Sequence variants of a minibinder designed against the phosphatase KdsC

The starting design was a helical minibinder of 69 residues that lay with its first helix, and part of its second, against a patch of helices and loops on 3-deoxy-D-manno-octulosonate 8-phosphate phosphatase (KdsC). All structures and effects on binding were computed, not measured, and each outcome reflects how a structure prediction rated the interface.

Target sequence: MSDLTKRLQAVKLFAMDVDGILSDGQIIYDANGIETKAFYVQDGVGLKALKEQGIILAIITGRSSPMVARRADELGIDHVVQGRDDKFTALSALVDELGLSVSECMYMGDDLPDLKAVRESGVGVSVPNGCAETQAVADIVTIKSGGHGAVREVCEQLLKAKGAYDAFIAQYI

Starting binder sequence: MTRAEFNRAAEFYAAALLRKVKRRGPDIRPQFRAYLRRQGFSEELIREVFRRFRPKHRAWRARNGLHDQ

Here is the predicted structure of the unmutated complex.
Amino acid sequence: MSDLTKRLQAVKLFAMDVDGILSDGQIIYDANGIETKAFYVQDGVGLKALKEQGIILAIITGRSSPMVARRADELGIDHVVQGRDDKFTALSALVDELGLSVSECMYMGDDLPDLKAVRESGVGVSVPNGCAETQAVADIVTIKSGGHGAVREVCEQLLKAKGAYDAFIAQYI
Amino acid sequence: MTRAEFNRAAEFYAAALLRKVKRRGPDIRPQFRAYLRRQGFSEELIREVFRRFRPKHRAWRARNGLHDQ
Repeated sequence: MSDLTKRLQAVKLFAMDVDGILSDGQIIYDANGIETKAFYVQDGVGLKALKEQGIILAIITGRSSPMVARRADELGIDHVVQGRDDKFTALSALVDELGLSVSECMYMGDDLPDLKAVRESGVGVSVPNGCAETQAVADIVTIKSGGHGAVREVCEQLLKAKGAYDAFIAQYI
Repeated sequence: MTRAEFNRAAEFYAAALLRKVKRRGPDIRPQFRAYLRRQGFSEELIREVFRRFRPKHRAWRARNGLHDQ
């Protein structure tokens, strides 16, 4: 059994950024300055399956927006930390609160604020749309980009490592 | 690229490579080289990354009783 598989099997908390991970990283304003945000629907089915396996879900984002709060509620995200650009400090505090260790975390991020959390987590994940530095310290760089199935891809990898993927698919076939 | 920028990048990516080898094994090295090429790194910079990596890897193996990896 590979070291990556062992690390995936130990995951109890999946923490993720929003911009560039759950979304494609674009900031969209209309002519009146109203911000919009787009999320990828298929991520939801994957995240629900992880929750059914007892994985704690968290969002840690440097931005603060009602759209993120709404999406997190829809997905049943257990912990939503907004307004924190100090990602690893925020992750560490959450981990301590939950009585877990950083080695039991999977962290998914795309940019320099995510680098330490990606590097130090039990499983660090980045995306093809991420910066070179953060990708270089990741254990996994997804094939699919953020906002275009990257989170769903990671959910499936985690389900496979835990031996739960076939049961997940069987619910639908 | 300035010499300082070159040296900083070479050191950062050499440490990143060591981390990947420690966690994934030495077979990741060709994949990491290909990755750096795809990111647009010059052959000179890639060569320097690997030049800095080798003594770090050798030192790590010696401290951990590992040989010929």

Along the binder's first helix, Phe12, Tyr13 and Ala16 covered a surface formed by target Leu115, Glu133 and Ala136. Farther along, Arg19, Lys20, Arg23 and Arg24 hydrogen-bonded to the target's backbone in the neighborhood of Asp139. The second helix contributed Tyr35. Each trial was built on, and compared with, the best design up to that point, called the parent.

Trial 1 put tryptophan in place of Tyr13, which had hydrogen-bonded to the backbone of target Glu133 and rested against Ala136. Predicted binding was much weaker, and the mutation was dropped. The variant could not be placed reliably on the target. The larger indole probably could not reproduce the fit of the tyrosine ring and its hydroxyl.

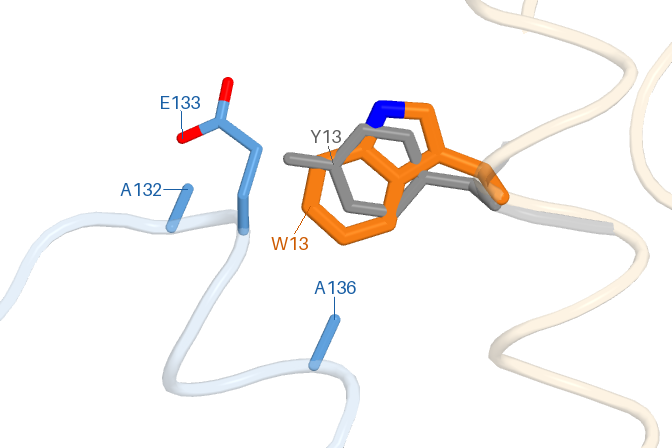
Tryptophan in place of Tyr13 near target Ala132, Glu133 and Ala136, with the old side chain gray, the new one orange and target residues blue, as in all close-ups. In every panel, a dashed line is a polar contact in that particular model; the text goes by what most predictions agree on, which may be fewer bonds.

Trial 2 combined glutamate in place of Arg19 with glycine in place of Ala62. Arg19 had hydrogen-bonded to the backbone of target Arg119 and Val137, leaned on Arg119 and formed a salt bridge with Asp139, whereas Ala62, in the third helix, had no lasting target contact. Predicted affinity fell, and the parent was retained. The binding geometry became uncertain. A carboxylate cannot donate hydrogen bonds to backbone carbonyls, and glycine can loosen a helix, so either mutation may have contributed.

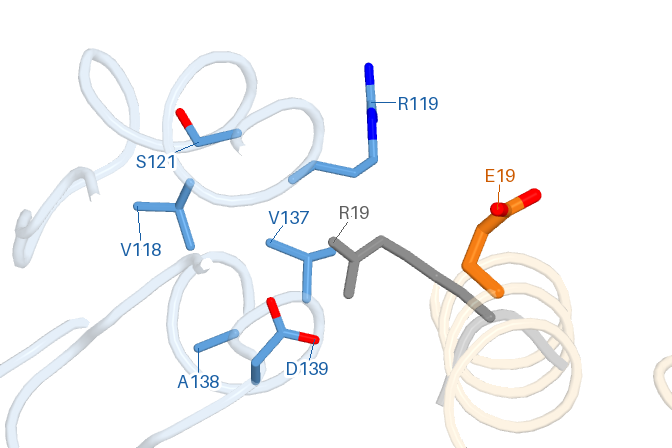
Glutamate in place of Arg19, with target Arg119, Val137 and Asp139.

Trial 3 introduced phenylalanine in place of Tyr35, which had lain against target Gln135 and hydrogen-bonded to it and to the backbone of Ala132. Predicted affinity rose sharply, and this variant became the parent. Phe35 packed against target Ala132, Gln135 and Ala136, and binder Tyr13 gained a contact with Ala132. Removing the hydroxyl apparently let both rings settle onto the small alanine side chains, a fit worth more than the lost hydrogen bonds.

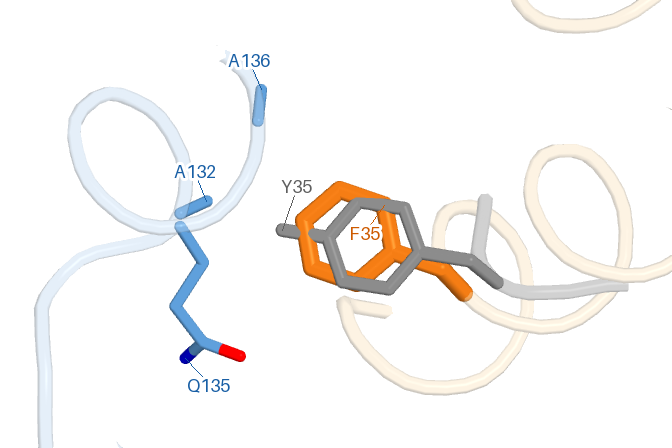
Phenylalanine in place of Tyr35, with target Ala132, Gln135 and Ala136.

Trial 4 paired valine in place of Phe12 with tyrosine in place of Gly25. In the parent, Phe12 rested on target Glu133, and Gly25 sat in a loop without a stable target contact. The pair was predicted to diminish binding greatly and was discarded. No dependable bound arrangement emerged. Valine may have been too short to reach the target, or the loop may have needed the flexibility of glycine.

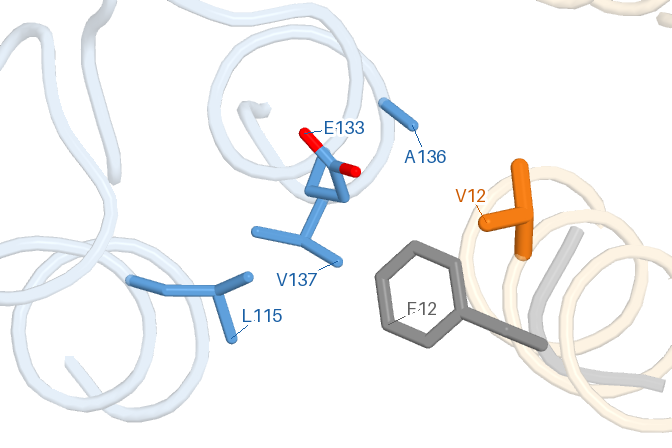
Valine in place of Phe12, overlaid on the parent's pose, with target Leu115, Glu133, Ala136 and Val137.

Trial 5 put isoleucine in place of Arg23. The arginine had formed a salt bridge with target Asp139 and a hydrogen bond to the backbone of Gly122. It had also lain against target Arg7, despite their like charges, and hydrogen-bonded to it through its own backbone. Predicted binding was far weaker, so Arg23 stayed. The variant's position on the target was unresolved, plausibly because a short hydrocarbon side chain could supply neither the salt bridge nor the bond to Gly122.

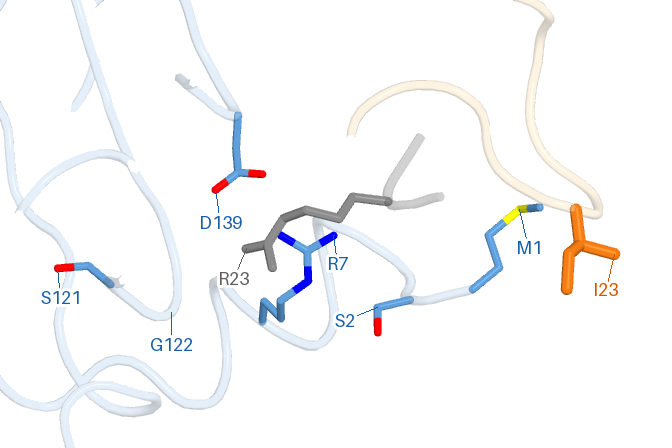
Isoleucine in place of Arg23, overlaid on the parent's pose, with target Arg7, Ser121, Gly122 and Asp139.

Trial 6 tested phenylalanine in place of Lys20, which had packed against target Ala136 and hydrogen-bonded to the backbone of Ala136 and Ala138. Predicted affinity fell steeply, and the parent stood. The complex was too uncertain for new contacts to be assigned. The lysine amine probably suited the carbonyls exposed at the end of the target helix, to which a phenyl ring could offer no donor.

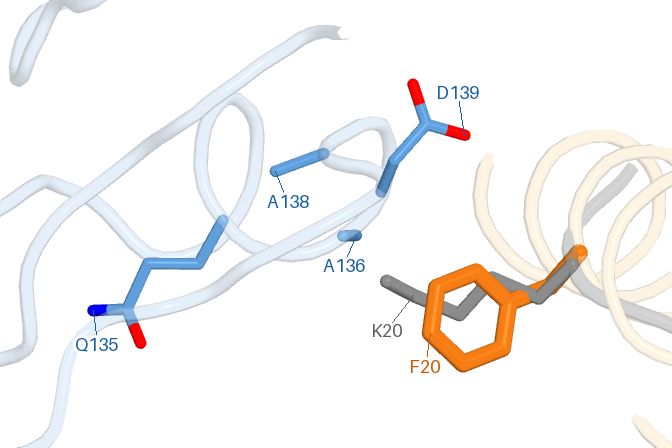
Phenylalanine in place of Lys20, with target Gln135, Ala136, Ala138 and Asp139.

Trial 7 combined leucine in place of Val21, which had no persistent target contact, with isoleucine in place of Phe32, a second-helix residue that lay on target Ala136. Predicted binding was much weaker, and neither mutation was kept. Neither new side chain engaged the target consistently. Loss of the aromatic ring or altered packing between the binder's helices could have been responsible, but the two mutations were not separated.

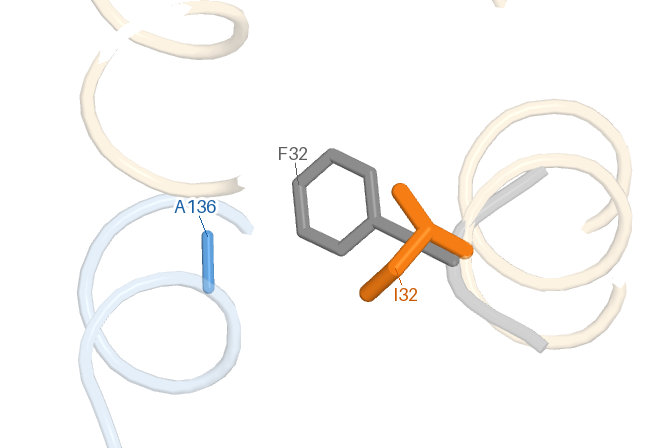
Isoleucine in place of Phe32, with target Ala136.

Trial 8 placed glutamine at position 19, in place of the arginine that linked target Arg119, Val137 and Asp139. This single mutation was predicted to diminish binding severely and was not retained. The binder had no well-defined placement. Because glutamine can also donate hydrogen bonds, polarity alone seemed insufficient here, and the shape of the side chain and the orientation of its donors may have mattered.

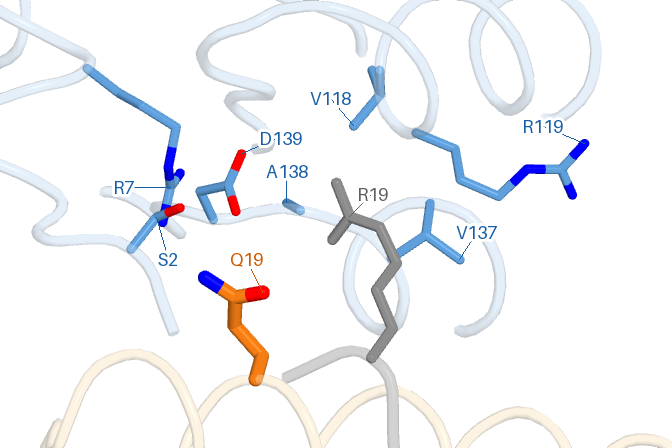
Glutamine in place of Arg19, overlaid on the parent's pose, with target Arg119, Val137 and Asp139.

Trial 9 put tryptophan in place of Phe35, which had covered target Ala132, Gln135 and Ala136. Predicted affinity fell a long way, and phenylalanine remained. Trp35 touched the same residues and added a hydrogen bond to Gln135, but binder Tyr13 lost its packing on target Ala132 and Glu133 and its bond to the Glu133 backbone. The bulkier ring probably displaced its neighbor. Both tyrosine and tryptophan had thus bonded to Gln135 from this position and still ranked below phenylalanine.

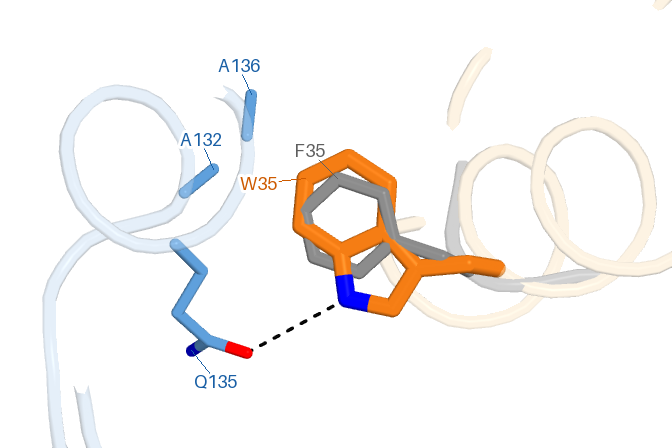
Tryptophan in place of Phe35, with target Ala132, Gln135 and Ala136.

Trial 10 introduced tryptophan in place of Arg23, the partner of target Arg7, Gly122 and Asp139. The result was far weaker predicted binding, leaving the parent unchanged. No trustworthy model of the complex was obtained. Together with the isoleucine variant, this suggested that hydrophobic bulk could not replace the charge and hydrogen bonding of the guanidinium group, even though it removed a like charge from beside Arg7.

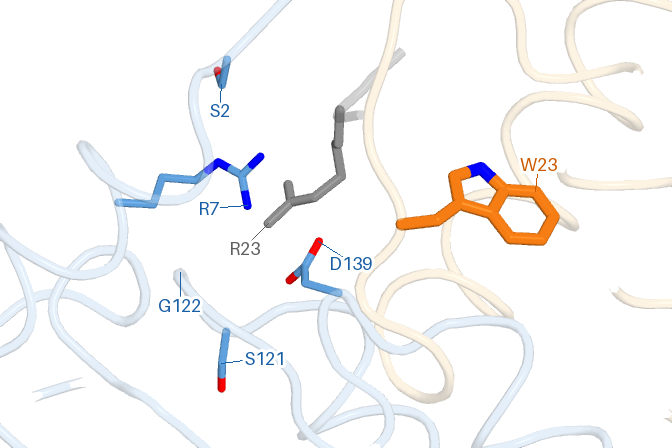
Tryptophan in place of Arg23, overlaid on the parent's pose, with target Arg7, Ser121, Gly122 and Asp139.

Trial 11 tested tyrosine in place of Phe32, whose ring had rested on target Ala136. Predicted binding was essentially unchanged, and Phe32 was kept. Tyr32 only grazed Ala136, so close contact there appeared dispensable. An aromatic ring at this position may have mattered more for supporting the binder's own helices, which would also be consistent with the variant carrying Ile32.

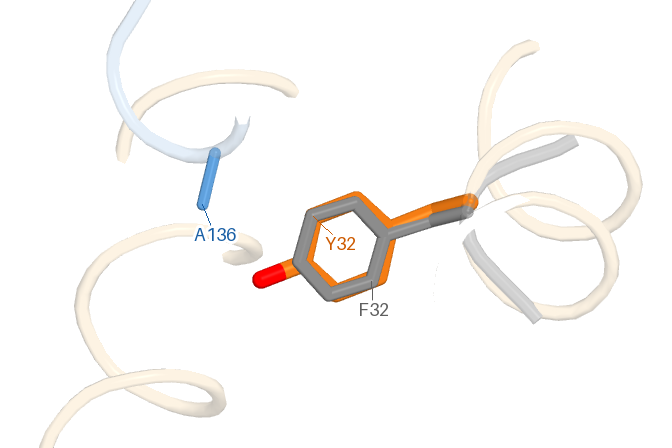
Tyrosine in place of Phe32, with target Ala136.

Trial 12 combined phenylalanine in place of Arg19 with tryptophan in place of Phe35. The arginine had engaged target Arg119, Val137 and Asp139, and Phe35 had lain across Ala132, Gln135 and Ala136. Predicted affinity fell sharply, and both mutations were dropped. How the variant would sit was unclear. Trp35 had been strongly unfavorable alone, so the cost of Phe19 could not be judged, although its ring lacked any hydrogen-bond donor.

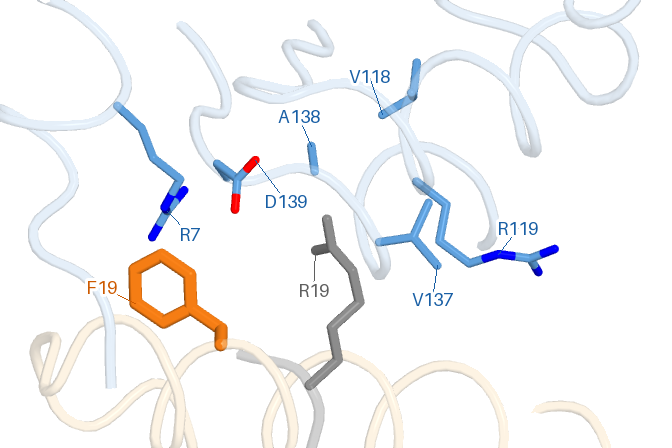
Phenylalanine in place of Arg19, overlaid on the parent's pose, with target Arg119, Val137 and Asp139.

Trial 13 put tyrosine in place of Phe12, which had packed against target Glu133. The added hydroxyl was predicted to diminish binding greatly, and the parent was retained. Tyr12 kept that packing and gained a hydrogen bond to the Glu133 backbone, so the contacts did not explain the loss. One possibility was that stripping water from the hydroxyl cost more than the bond returned.

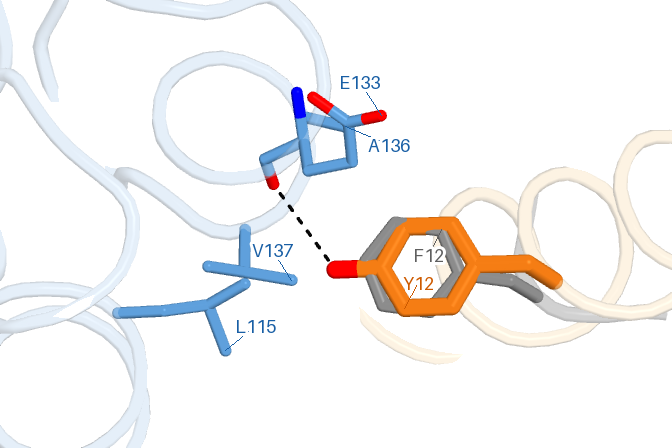
Tyrosine in place of Phe12, with target Leu115, Glu133, Ala136 and Val137.

Trial 14 introduced arginine in place of Gln39, a second-helix residue touching target Ala132. Predicted affinity stayed about level, and the mutation was not carried forward. Arg39 preserved the contact and added hydrogen bonds to target Gln135 and the backbone of Gly130. These bonds probably gained little at the edge of the site, where water could compete for the same groups.

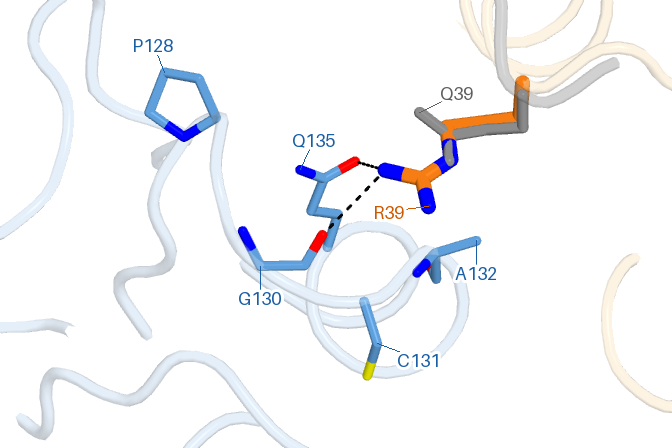
Arginine in place of Gln39, with target Gly130, Ala132 and Gln135.

Trial 15 tested leucine in place of Arg24, which had hydrogen-bonded to the backbone of target Asp139. Predicted binding was stronger, and the variant, now carrying Phe35 and Leu24, became the parent. Leu24 gave up the hydrogen bond and nestled against target Leu4 and Asp139. The hydrophobic contact with Leu4 was a likely source of the gain, perhaps helped by less crowding of positive charge on the binder's first helix.

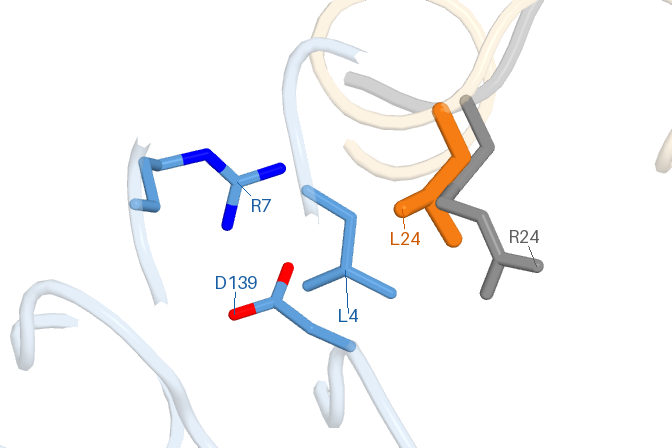
Leucine in place of Arg24, with target Leu4, Arg7 and Asp139.

Trial 16 paired aspartate in place of Ala15 with histidine in place of Arg19. Ala15 had made no regular contact with the target, while Arg19 had kept its links to target Arg119, Val137 and Asp139. The pair was predicted to boost binding, and both mutations were kept. Asp15 likewise formed no lasting contact. His19 lost the salt bridge to Asp139 but preserved the backbone hydrogen bonds and the contact with Arg119, and it also packed against Val137. Its flat ring may have combined hydrogen bonding and packing in a way that glutamine could not. Asp15 could also have helped by offsetting positive charge on the helix, so neither mutation could be credited alone.

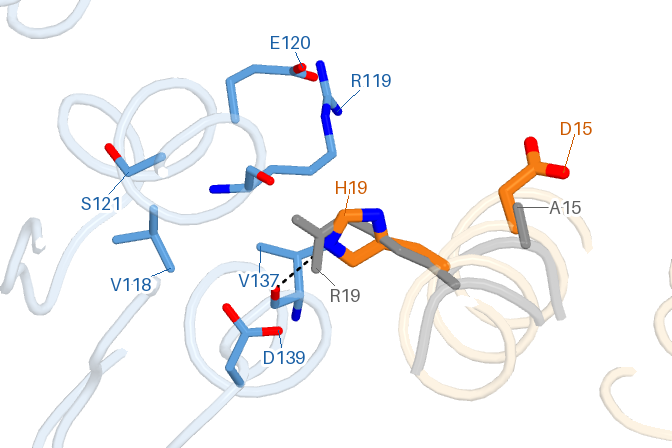
Histidine in place of Arg19 and aspartate in place of Ala15, with target Arg119, Val137 and Asp139.

This variant was the best overall. It differed from the starting design by Asp15, His19, Leu24 and Phe35, its predicted binding was far stronger, and its interface was modelled with confidence.

Final binder sequence: MTRAEFNRAAEFYADALLHKVKRLGPDIRPQFRAFLRRQGFSEELIREVFRRFRPKHRAWRARNGLHDQ

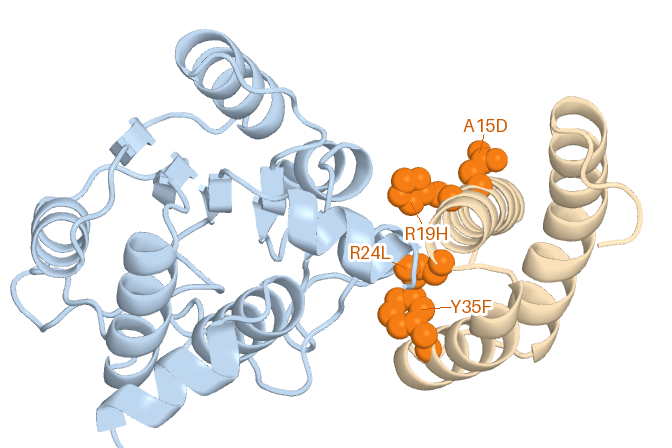
The whole final complex, with the target pale blue, the binder pale orange and the side chains that differ from the start as orange spheres.

Taken together, the predictions favored a binder that covered target Ala132, Glu133 and Ala136 with closely fitted aromatic rings. Phenylalanine was preferred at binder positions 12 and 35 and tyrosine at 13, with Ala16 alongside, while position 32 accepted either ring and position 39 either glutamine or arginine. They also favored hydrogen-bond donors directed at the target's exposed backbone: lysine at 20, arginine at 23, where it also paired with target Asp139, and at 19 either arginine or histidine, the latter tested only with Asp15. At position 24, a leucine reaching target Leu4 was preferred to arginine. The predictions disfavored tryptophan at 13 or 35, a ring hydroxyl at 12 or 35, hydrophobic replacements at 20 or 23, and glutamine at 19. Extra hydrogen bonds did not by themselves raise predicted affinity, which seemed to depend more on each side chain fitting its site without disturbing its neighbors.